Designing a minibinder for biotin--[biotin carboxyl-carrier protein] ligase

The target was biotin--[biotin carboxyl-carrier protein] ligase from an Anaerolineae bacterium.

Target sequence: MATKAVRPDGAGDALSAEAIRAGLDTRFVGRKLVYLPETGSTNAEARRLAQAGAPEGALVIADYQTAGRGRLDRRWLAPPGSSLLLSLIFRPALAPHQAQRLTMICGLALLEAVEAETGLRLGLKWPNDALIGGRKVAGILTELSLRGAAVDYAVVGMGLNVNLDPARLPGDLLAPATSLSHELGRPVDRLSLLWAFLRAVERRYLALQAGRSPQAEWARHLVTLGQPVTVSAGGATFGGLAEGVDADGALLVRREDGRVQRVLAGDVTLRTAWSKR

Starting binder sequence: SDEYAEAVEFAAKYEDRIKELLQVMDPGAIELVDELLKTPRSESQRAKAVMSELSERISNGLGDVKIDLKDYNVLESLKLFMAEAIAQFDAEEA

Structure prediction before any mutation:
């Protein structure tokens, strides 16, 4: 029995290779394009293309992503027609410890595109989530292929909840979730948003490759900074003030004893001085 | 502060993921994770030797690998915790 596609309201929202190409105005980002009505993973497909020699800027985009071996059924999280589910290939001149900068530029590009197309202002939660009012609307997943001390290629995946109904998300999510259309009160045109996103990614990637770090701008959009947090790293759970991020994107947490602890990996929960829900 | 306890707690929290990554990168290093988790702080020379070798094996394994950025950060964090623990043991011996 074929799965019935759910199409959100809104002009220009149908994804297809032809529709995507029709509005592209980038030099290279999105020009090598693989559109899939359905896939197991856009990152897996982008990795395959990168291994086969696809140029940087290549875009894999799907209307629907099935759960291969994930903890969640992708159909529940991203019904067909409801989201932007994409991966971009980069071949950056970055050391592996600088690779968070790719996540930074894609997060900033997302914030820029969403504000431009909808007026909604997103915040970033360290290290790779985008939020509206404390609720997750997008996640970014960066995968590296390393060769010696260098990055051979990187695949940056993004899932953005555009027109999905958050009431249909599983109730057992670790963090609350929402969508752009829910927060806006009306459907959002995915094509216009995609084109704005790709333009912003290209501009920011070119700046990055010209030696301009996104770190200071990225840090300004982190809702994590300036907040009391609970950090789970190294088996320890500790509280502290998230004061900043270093040049490579590690979180800097000031503990009560005044010591600043650098966190490269871990779970961070925002909290108030009295309690967190 | 007890930097060795921090390193062991980090390794314990991410044990399954670290071992999954090592299974692909360097299966022989998996036993070093087990050794780290069972070596008490009082055996500081053994602990330093295990941490030094594990750090080297992780660095070598990352030389030609496909890895999610989050996983890269887990392995780099483990190396940093272990380096801090080694430095603390070295300072205590002086």
């Amino acid at each position: 029995m074929a799965t019935k596609a759910v199409r959100p309201d809104g002009a220009g929202d149908a994804l297809s290779a032809e529709a995507i190409r029709a509005g592209l105005d980038t030099r290279f980002v999105g020009r090598k394009l693989v559109y899939l009505p359905e896939t197991g993973s856009t990152n897996a497909e982008a990795r395959r293309l990168a291994q086969a020699g696809a140029p940087e800027g290549a875009l894999v985009i799907a209307d629907y992503q099935t759960a291969g071996r994930g903890r969640l059924d992708r159909r529940w999280l991203a019904p067909p027609g409801s989201s932007l589910l994409l991966s971009l290939i980069f071949r950056p001149a970055l050391a592996p410890h600088q690779a968070q900068r790719l996540t930074m530029i894609c997060g900033l590009a997302l914030l820029e595109a969403v504000e431009a197309e909808t007026g909604l202002r997103l915040g970033l939660k360290w290290p790779n989530d985008a939020l509206i009012g404390g609720r997750k609307v997008a996640g970014i997943l960066t995968e590296l292929s390393l060769r010696g001390a260098a990055v051979d290629y990187a695949v940056v995946g993004m899932g953005l909840n555009v027109n999905l109904d958050p009431a249909r998300l599983p109730g057992d999510l670790l963090a609350p979730a929402t969508s752009l259309s829910h927060e806006l009160g009306r459907p959002v045109d995915r094509l216009s948003l995609l084109w704005a996103f790709l333009r912003a990614v290209e501009r920011r990637y070119l700046a990055l490759q010209a030696g301009r770090s996104p770190q200071a701008e990225w840090a300004r959009h982190l809702v994590t900074l300036g907040q009391p947090v609970t950090v789970s790293a190294g088996g320890a759970t500790f509280g502290g003030l998230a004061e900043g991020v270093d040049a490579d994107g590690a979180l800097l947490v000031r503990r009560e004893d005044g010591r600043v602890q650098r966190v490269l990996a871990g779970d961070v929960t925002l909290r108030t001085a009295w309690s967190k829900r | 502060s007890d930097e060795y306890a921090e390193a062991v707690e980090f390794a314990a929290k991410y044990e399954d993921r670290i071992k999954e990554l090592l299974q692909v990168m360097d299966p022989g290093a998996i036993e070093l994770v087990d050794e780290l988790l069972k070596t008490p702080r009082s055996e500081s020379q053994r602990a330093k030797a295990v941490m030094s070798e594990l750090s080297e094996r992780i660095s070598n394994g990352l030389g030609d690998v496909k890895i999610d950025l989050k996983d890269y950060n887990v392995l780099e964090s483990l190396k940093l915790f272990m380096a801090e623990a080694i430095a603390q043991f070295d300072a205590e011996e002086a």

Every structure here was predicted, and every verdict on binding was computed from those modelled interfaces rather than measured.

Round 1. The first edit to the binder was p.Asp64Pro, in its strand. The starting design had no reliable placement on the target, so Asp64 had no contacts to assign. The variant ranked lower and was set aside. It could not be placed reliably either, leaving no contacts to explain the drop, though proline lacks a backbone NH and often suits strands poorly.

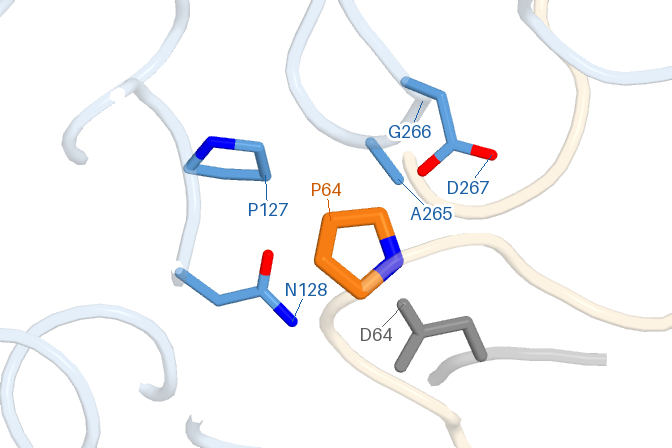
The p.Asp64Pro edit near target Pro127, Asn128 and Asp267, with the old binder laid onto the new pose (old side chain gray, new one orange, target residues blue). Only one of the repeated predictions is pictured each time, with dashes for its possible hydrogen bonds; the description keeps to bonds found in a majority of the models.

Round 2. Again on the starting design, p.Gly63His in helix 3 was paired with p.Tyr72Asn in helix 4. Neither old residue had known contacts. The result was a poorer predicted binder. Its pose remained uncertain, and the effects of the two edits could not be separated.

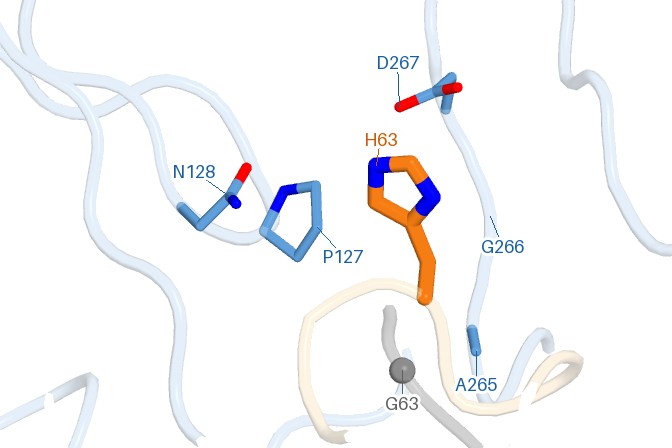
The p.Gly63His edit near target Pro127, Asn128 and Asp267, with the old binder laid onto the new pose.

Round 3. The edit p.Gly63Gln changed the same glycine, still without an assigned partner, on its own. This design ranked far higher and became the current lead. It had a credible pose, with binder Gln63 resting against Gly148 in a target loop. Glycine leaves its backbone exposed, and glutamine may have supplied a surface to cover it.

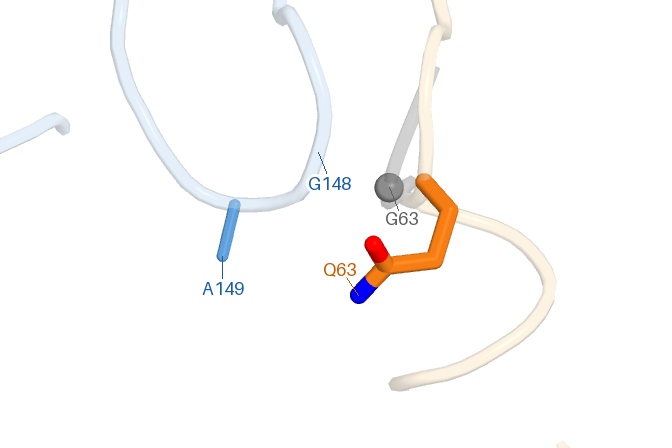
The p.Gly63Gln edit beside target Gly148 and Ala149.

Round 4. Next came p.Asp68Ser in the binder's strand, where Asp68 sat close to another negative charge, target Glu143. The variant was a better predicted binder and took over as the current lead. Ser68 only grazed target Thr142 and Glu143, so the gain probably came from removing repulsion. Elsewhere, binder Lys13 was no longer near the like charge of target Arg255, and binder Leu69 lost its packing against target Leu144.

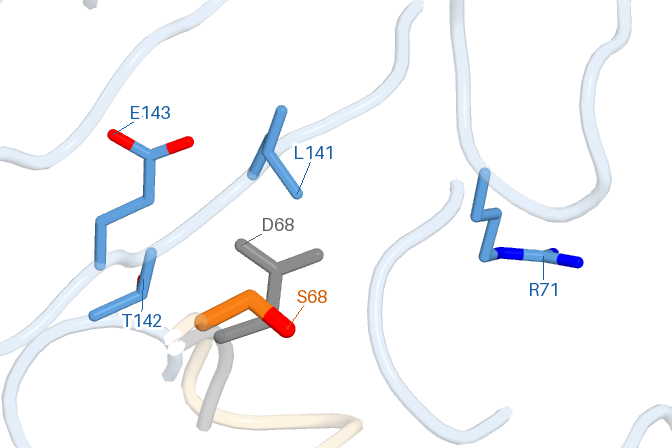
The p.Asp68Ser edit with target Arg71, Thr142 and Glu143.

Round 5. This round combined p.Glu9Gly in helix 1 with p.Tyr72Trp. Glu9 had no consistent partner, while Tyr72 lay against target Pro96 and Leu146. The pair ranked higher, and both edits were carried forward. Trp72 covered target Pro96 and His97, and Gly9 brushed target Gly234 and Gly235. Binder Lys13 gained a hydrogen bond to target Ser232, while binder Glu6 lost a salt bridge to target Arg259. The broader ring or a closer fit of helix 1 could have helped, but neither edit was tested alone.

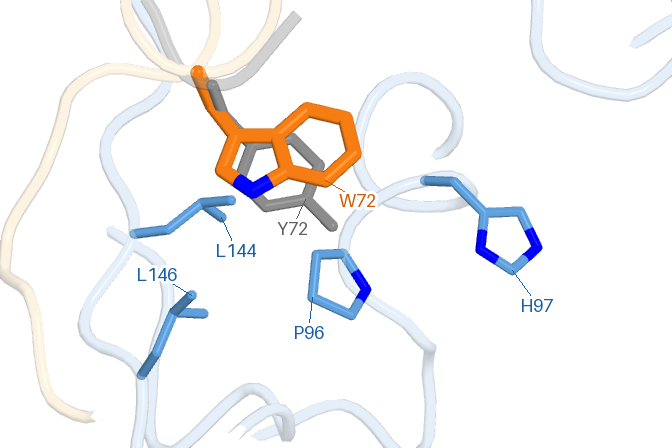
The p.Tyr72Trp edit with target Pro96, His97, Leu144 and Leu146.

Round 6. The edits p.Trp72Asp and p.Asn73Val changed neighbors in helix 4, the first in contact with target Pro96 and His97, the second with target Leu264. The design ranked far lower and was dropped. No dependable pose remained. Putting a charge where an aromatic ring had covered proline was a plausible cause, although the valine may have contributed.

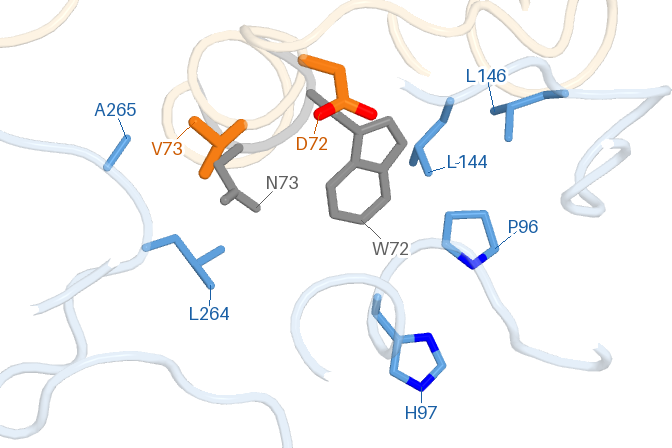
The p.Trp72Asp and p.Asn73Val edits, laid onto the earlier design's pose, near target Pro96, His97 and Leu264.

Round 7. In the binder's strand, p.Lys66Leu replaced a lysine that leaned on target Gln51 and Ser145. This gave a poorer predicted binder, so lysine stayed. The pose shifted, and Leu66 met target Arg47, Glu143, Leu144, Ser145 and Val155. Some contacts appeared elsewhere too, but binder Phe10 lost target Ala233 and binder Lys13 lost target Ser232. Leucine may have gained its packing at the expense of helix 1's grip.

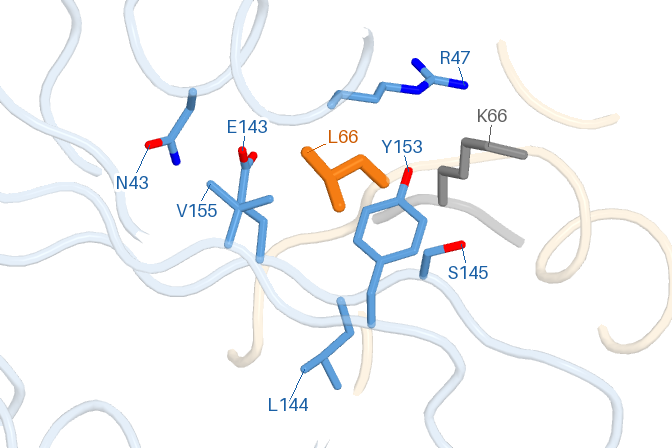
The p.Lys66Leu edit among target Arg47, Glu143, Leu144, Ser145 and Val155.

Round 8. Here p.Gly9Val accompanied p.Leu62Trp in helix 3. Gly9 lightly touched target Gly234 and Gly235, as Leu62 did target Leu146 and Gly148. The variant ranked far below the current lead. Trp62 settled against target Leu146, but Val9 found no steady partner. Despite some new packing elsewhere, binder Lys13 lost target Ser232 and binder Gln63 lost target Gly148. Extra bulk at either site may have displaced these loop contacts.

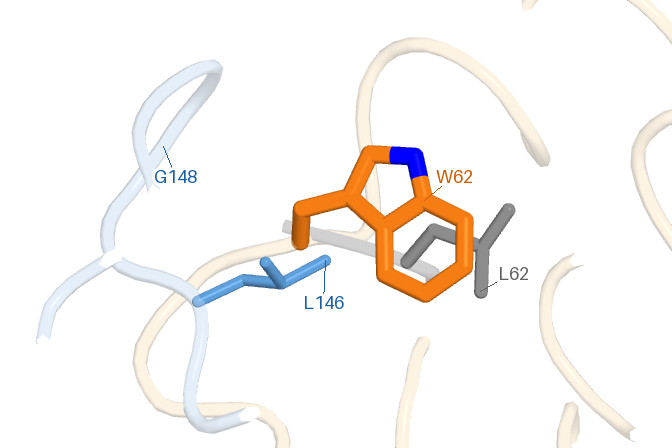
The p.Leu62Trp edit beside target Leu146 and Gly148.

Round 9. Four edits came together: p.Glu3Trp and p.Lys13Asn in helix 1, and p.Trp72Thr and p.Leu80Gln in helix 4. Glu3 formed a salt bridge with target Arg259, and Lys13 formed one with target Asp267 while hydrogen bonding to target Ser232. Trp72 covered target Pro96 and His97, and Leu80 skimmed target Arg262 and Leu264. The outcome was a far poorer predicted binder, and none was kept. The model could no longer place the binder reliably, perhaps because two salt bridges and an aromatic contact were removed at once.

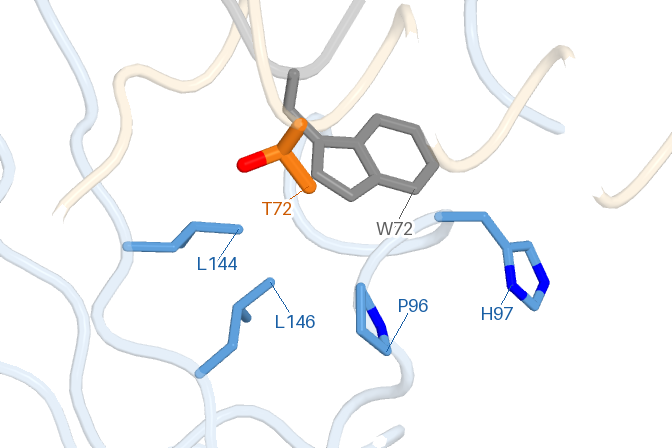
The p.Trp72Thr edit with target Pro96, His97, Leu144 and Leu146.

Round 10. The single edit p.Asp64Val replaced an aspartate that hydrogen bonded to the backbone of target Gly148 through both its own backbone and its side chain. The design ranked far lower, and aspartate was retained. The variant's pose was uncertain. Valine usually suits strands, but its side chain cannot accept a hydrogen bond. Nor can that of the proline in round 1, which suggested that this position needed its polar group.

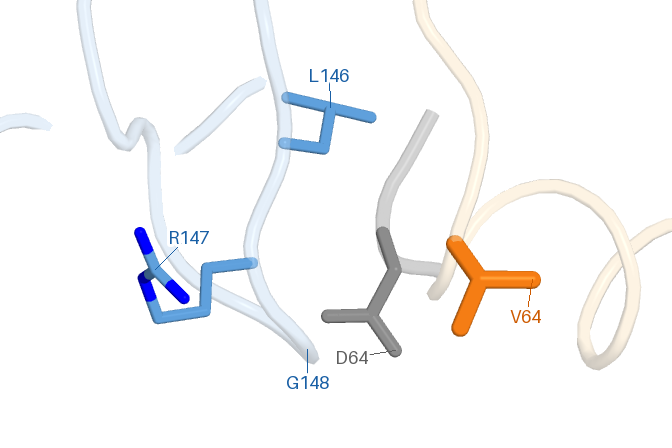
The p.Asp64Val edit beside target Leu146, Arg147 and Gly148.

Round 11. This variant carried p.Glu6Gly, p.Phe10Tyr, p.Leu62Val and p.Leu69Met. In helix 1, Glu6 grazed target Gly234, Gly235 and Arg255, and Phe10 lay on target Ala233 and Gly234. Leu62 brushed target Leu146 and Gly148. Leu69, in helix 4, nestled against target Ala99, Gln100 and Thr142, sharing a backbone hydrogen bond with the last. The set ranked far lower and was discarded. With no trustworthy pose, the cause was unclear, though Phe10 and Leu69 had the most contact to lose.

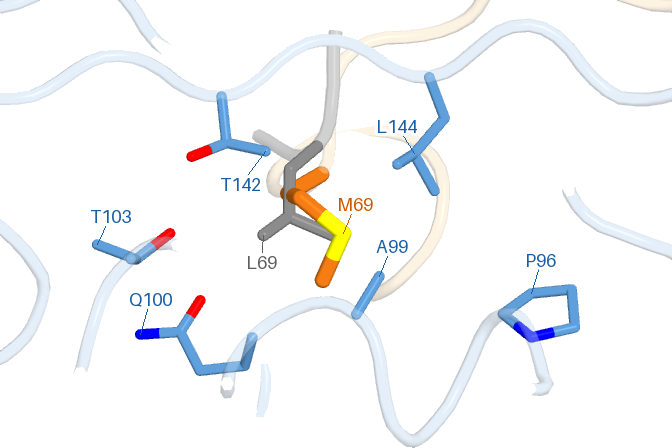
The p.Leu69Met edit among target Ala99, Gln100, Thr103 and Thr142.

Round 12. The edit p.Gln63Lys joined three in helix 4: p.Trp72Tyr, p.Val74Leu and p.Phe81Tyr. Gln63 rested on target Gly148, and Trp72 on target Pro96 and His97. Val74 just reached target Ala265, and Phe81 skimmed target Ala233, Gly234 and Gln261. Together they made a better predicted binder, which became the current lead. Lys63 formed backbone hydrogen bonds with target Arg147, Gly148 and Ala149 and packed against that alanine, although binder Asp64 kept only its side-chain bond to target Gly148. Tyr72 returned to target Pro96 and Leu146, the longer Leu74 pressed on target Ala265, and Tyr81 hydrogen bonded to target Gln261. Any of these could have contributed.

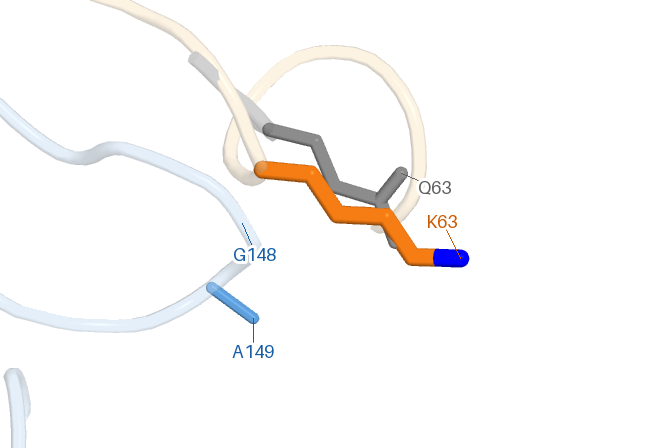
The p.Gln63Lys edit beside target Gly148 and Ala149.

Round 13. The binder's strand received p.Ile67Lys and p.Ser68Met. Ile67 shared a backbone hydrogen bond with target Leu144, while Ser68 lightly touched target Thr142 and Glu143. The variant ranked far lower and was not kept. It had no reliable pose. Losing a strand-favoring isoleucine, or crowding position 68, may have upset the pairing of the binder's strand with the target's.

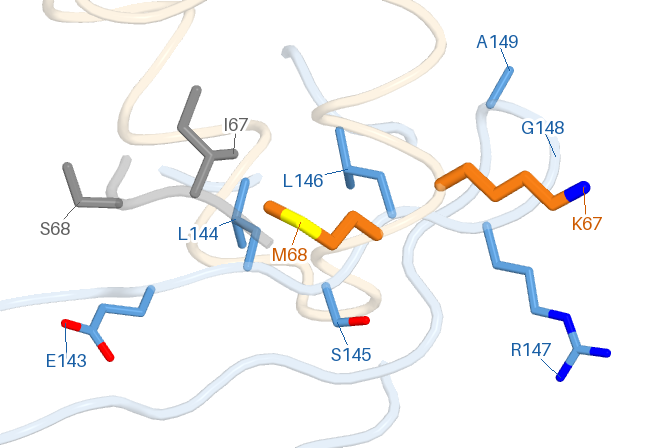
The p.Ile67Lys and p.Ser68Met edits, laid onto the earlier design's pose, along target Glu143 to Ala149.

Round 14. In helix 4, p.Glu76Met replaced a glutamate in glancing contact with target Leu264. The ranking was essentially unchanged, and the current lead stood. Met76 made the same faint contact, suggesting that this position lay too near the edge of the interface for the swap to matter.

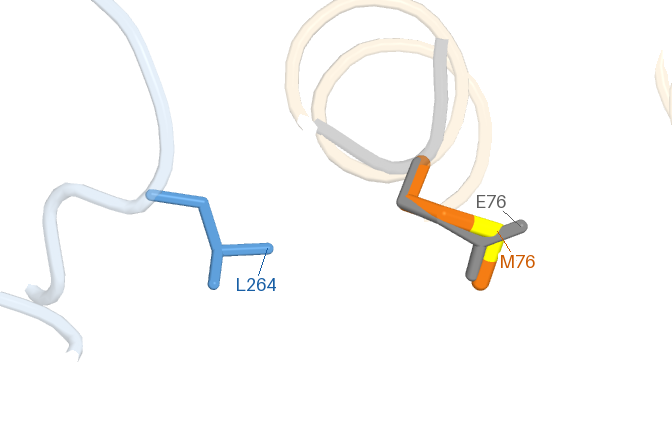
The p.Glu76Met edit beside target Leu264.

Round 15. Helix 1 received p.Gly9Tyr and p.Lys13Ser. Gly9 brushed target Gly234 and Gly235, and Lys13 held target Ser232 and Asp267. This was a poorer predicted binder, so the current lead remained. Tyr9 only grazed target Thr237, as Ser13 did target Ala233, Gly234 and Ala236. Hydrogen bonds rearranged elsewhere, with binder Tyr14 and Asp64 gaining some and binder Lys63 losing some. Serine could not replace lysine's reach or charge, which probably hurt, though bulk at position 9 may also have mattered.

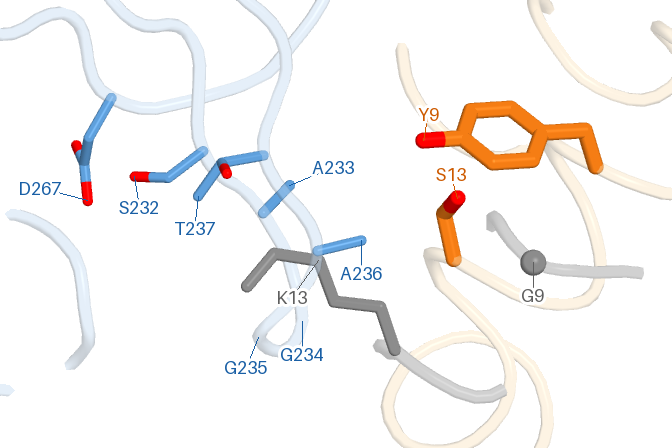
The p.Lys13Ser and p.Gly9Tyr edits with target Ser232 to Thr237 and Asp267.

The best design overall came from round 12 and ranked far higher than the start. It carried p.Glu9Gly, p.Gly63Lys, p.Asp68Ser, p.Val74Leu and p.Phe81Tyr, and its interface was predicted with confidence.

Final binder sequence: SDEYAEAVGFAAKYEDRIKELLQVMDPGAIELVDELLKTPRSESQRAKAVMSELSERISNGLKDVKISLKDYNLLESLKLYMAEAIAQFDAEEA

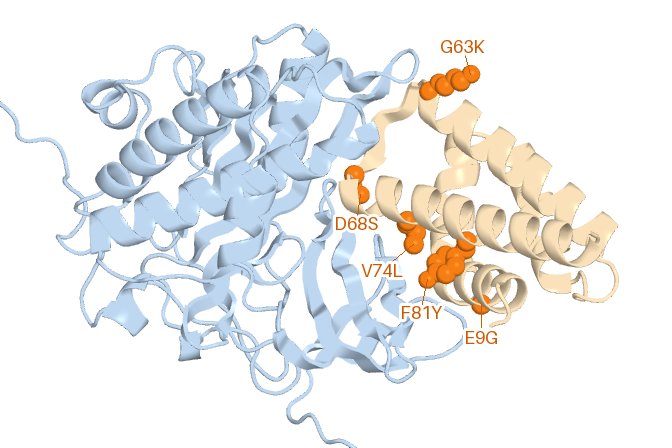
The whole final complex, with the target pale blue, the binder pale orange and the side chains that differ from the start as orange spheres.

The predictions favored a binder that paired backbone to backbone with the target's strand, joining binder Val65, Ile67 and Leu69 to target Leu146, Leu144 and Thr142, respectively. Around that pairing, they favored glutamine or lysine at binder position 63, a hydrogen-bonding aspartate at 64, lysine over leucine at 66, and a small neutral serine at 68 beside target Glu143.

Evidence for the binder's helices came mostly from combined edits and was less certain. In helix 4, the predictions favored leucines for packing at 69 and 74, an aromatic ring at 72 over target Pro96, and tyrosine at 81 to reach target Gln261. Binder Asn73 and Ser77 added contacts to target Leu264 and Ala265. In helix 1, they favored glycine at 9, aromatic rings at 10 and 14 against target Ala233, and lysine at 13 spanning target Ser232 and Asp267.

The clearest things to avoid in the binder were aspartate at 68, proline or valine at 64, and leucine at 66. More tentatively, the predictions also disfavored small polar residues at 72, shorter side chains at 13, added bulk at 9, and lysine at 67 together with methionine at 68.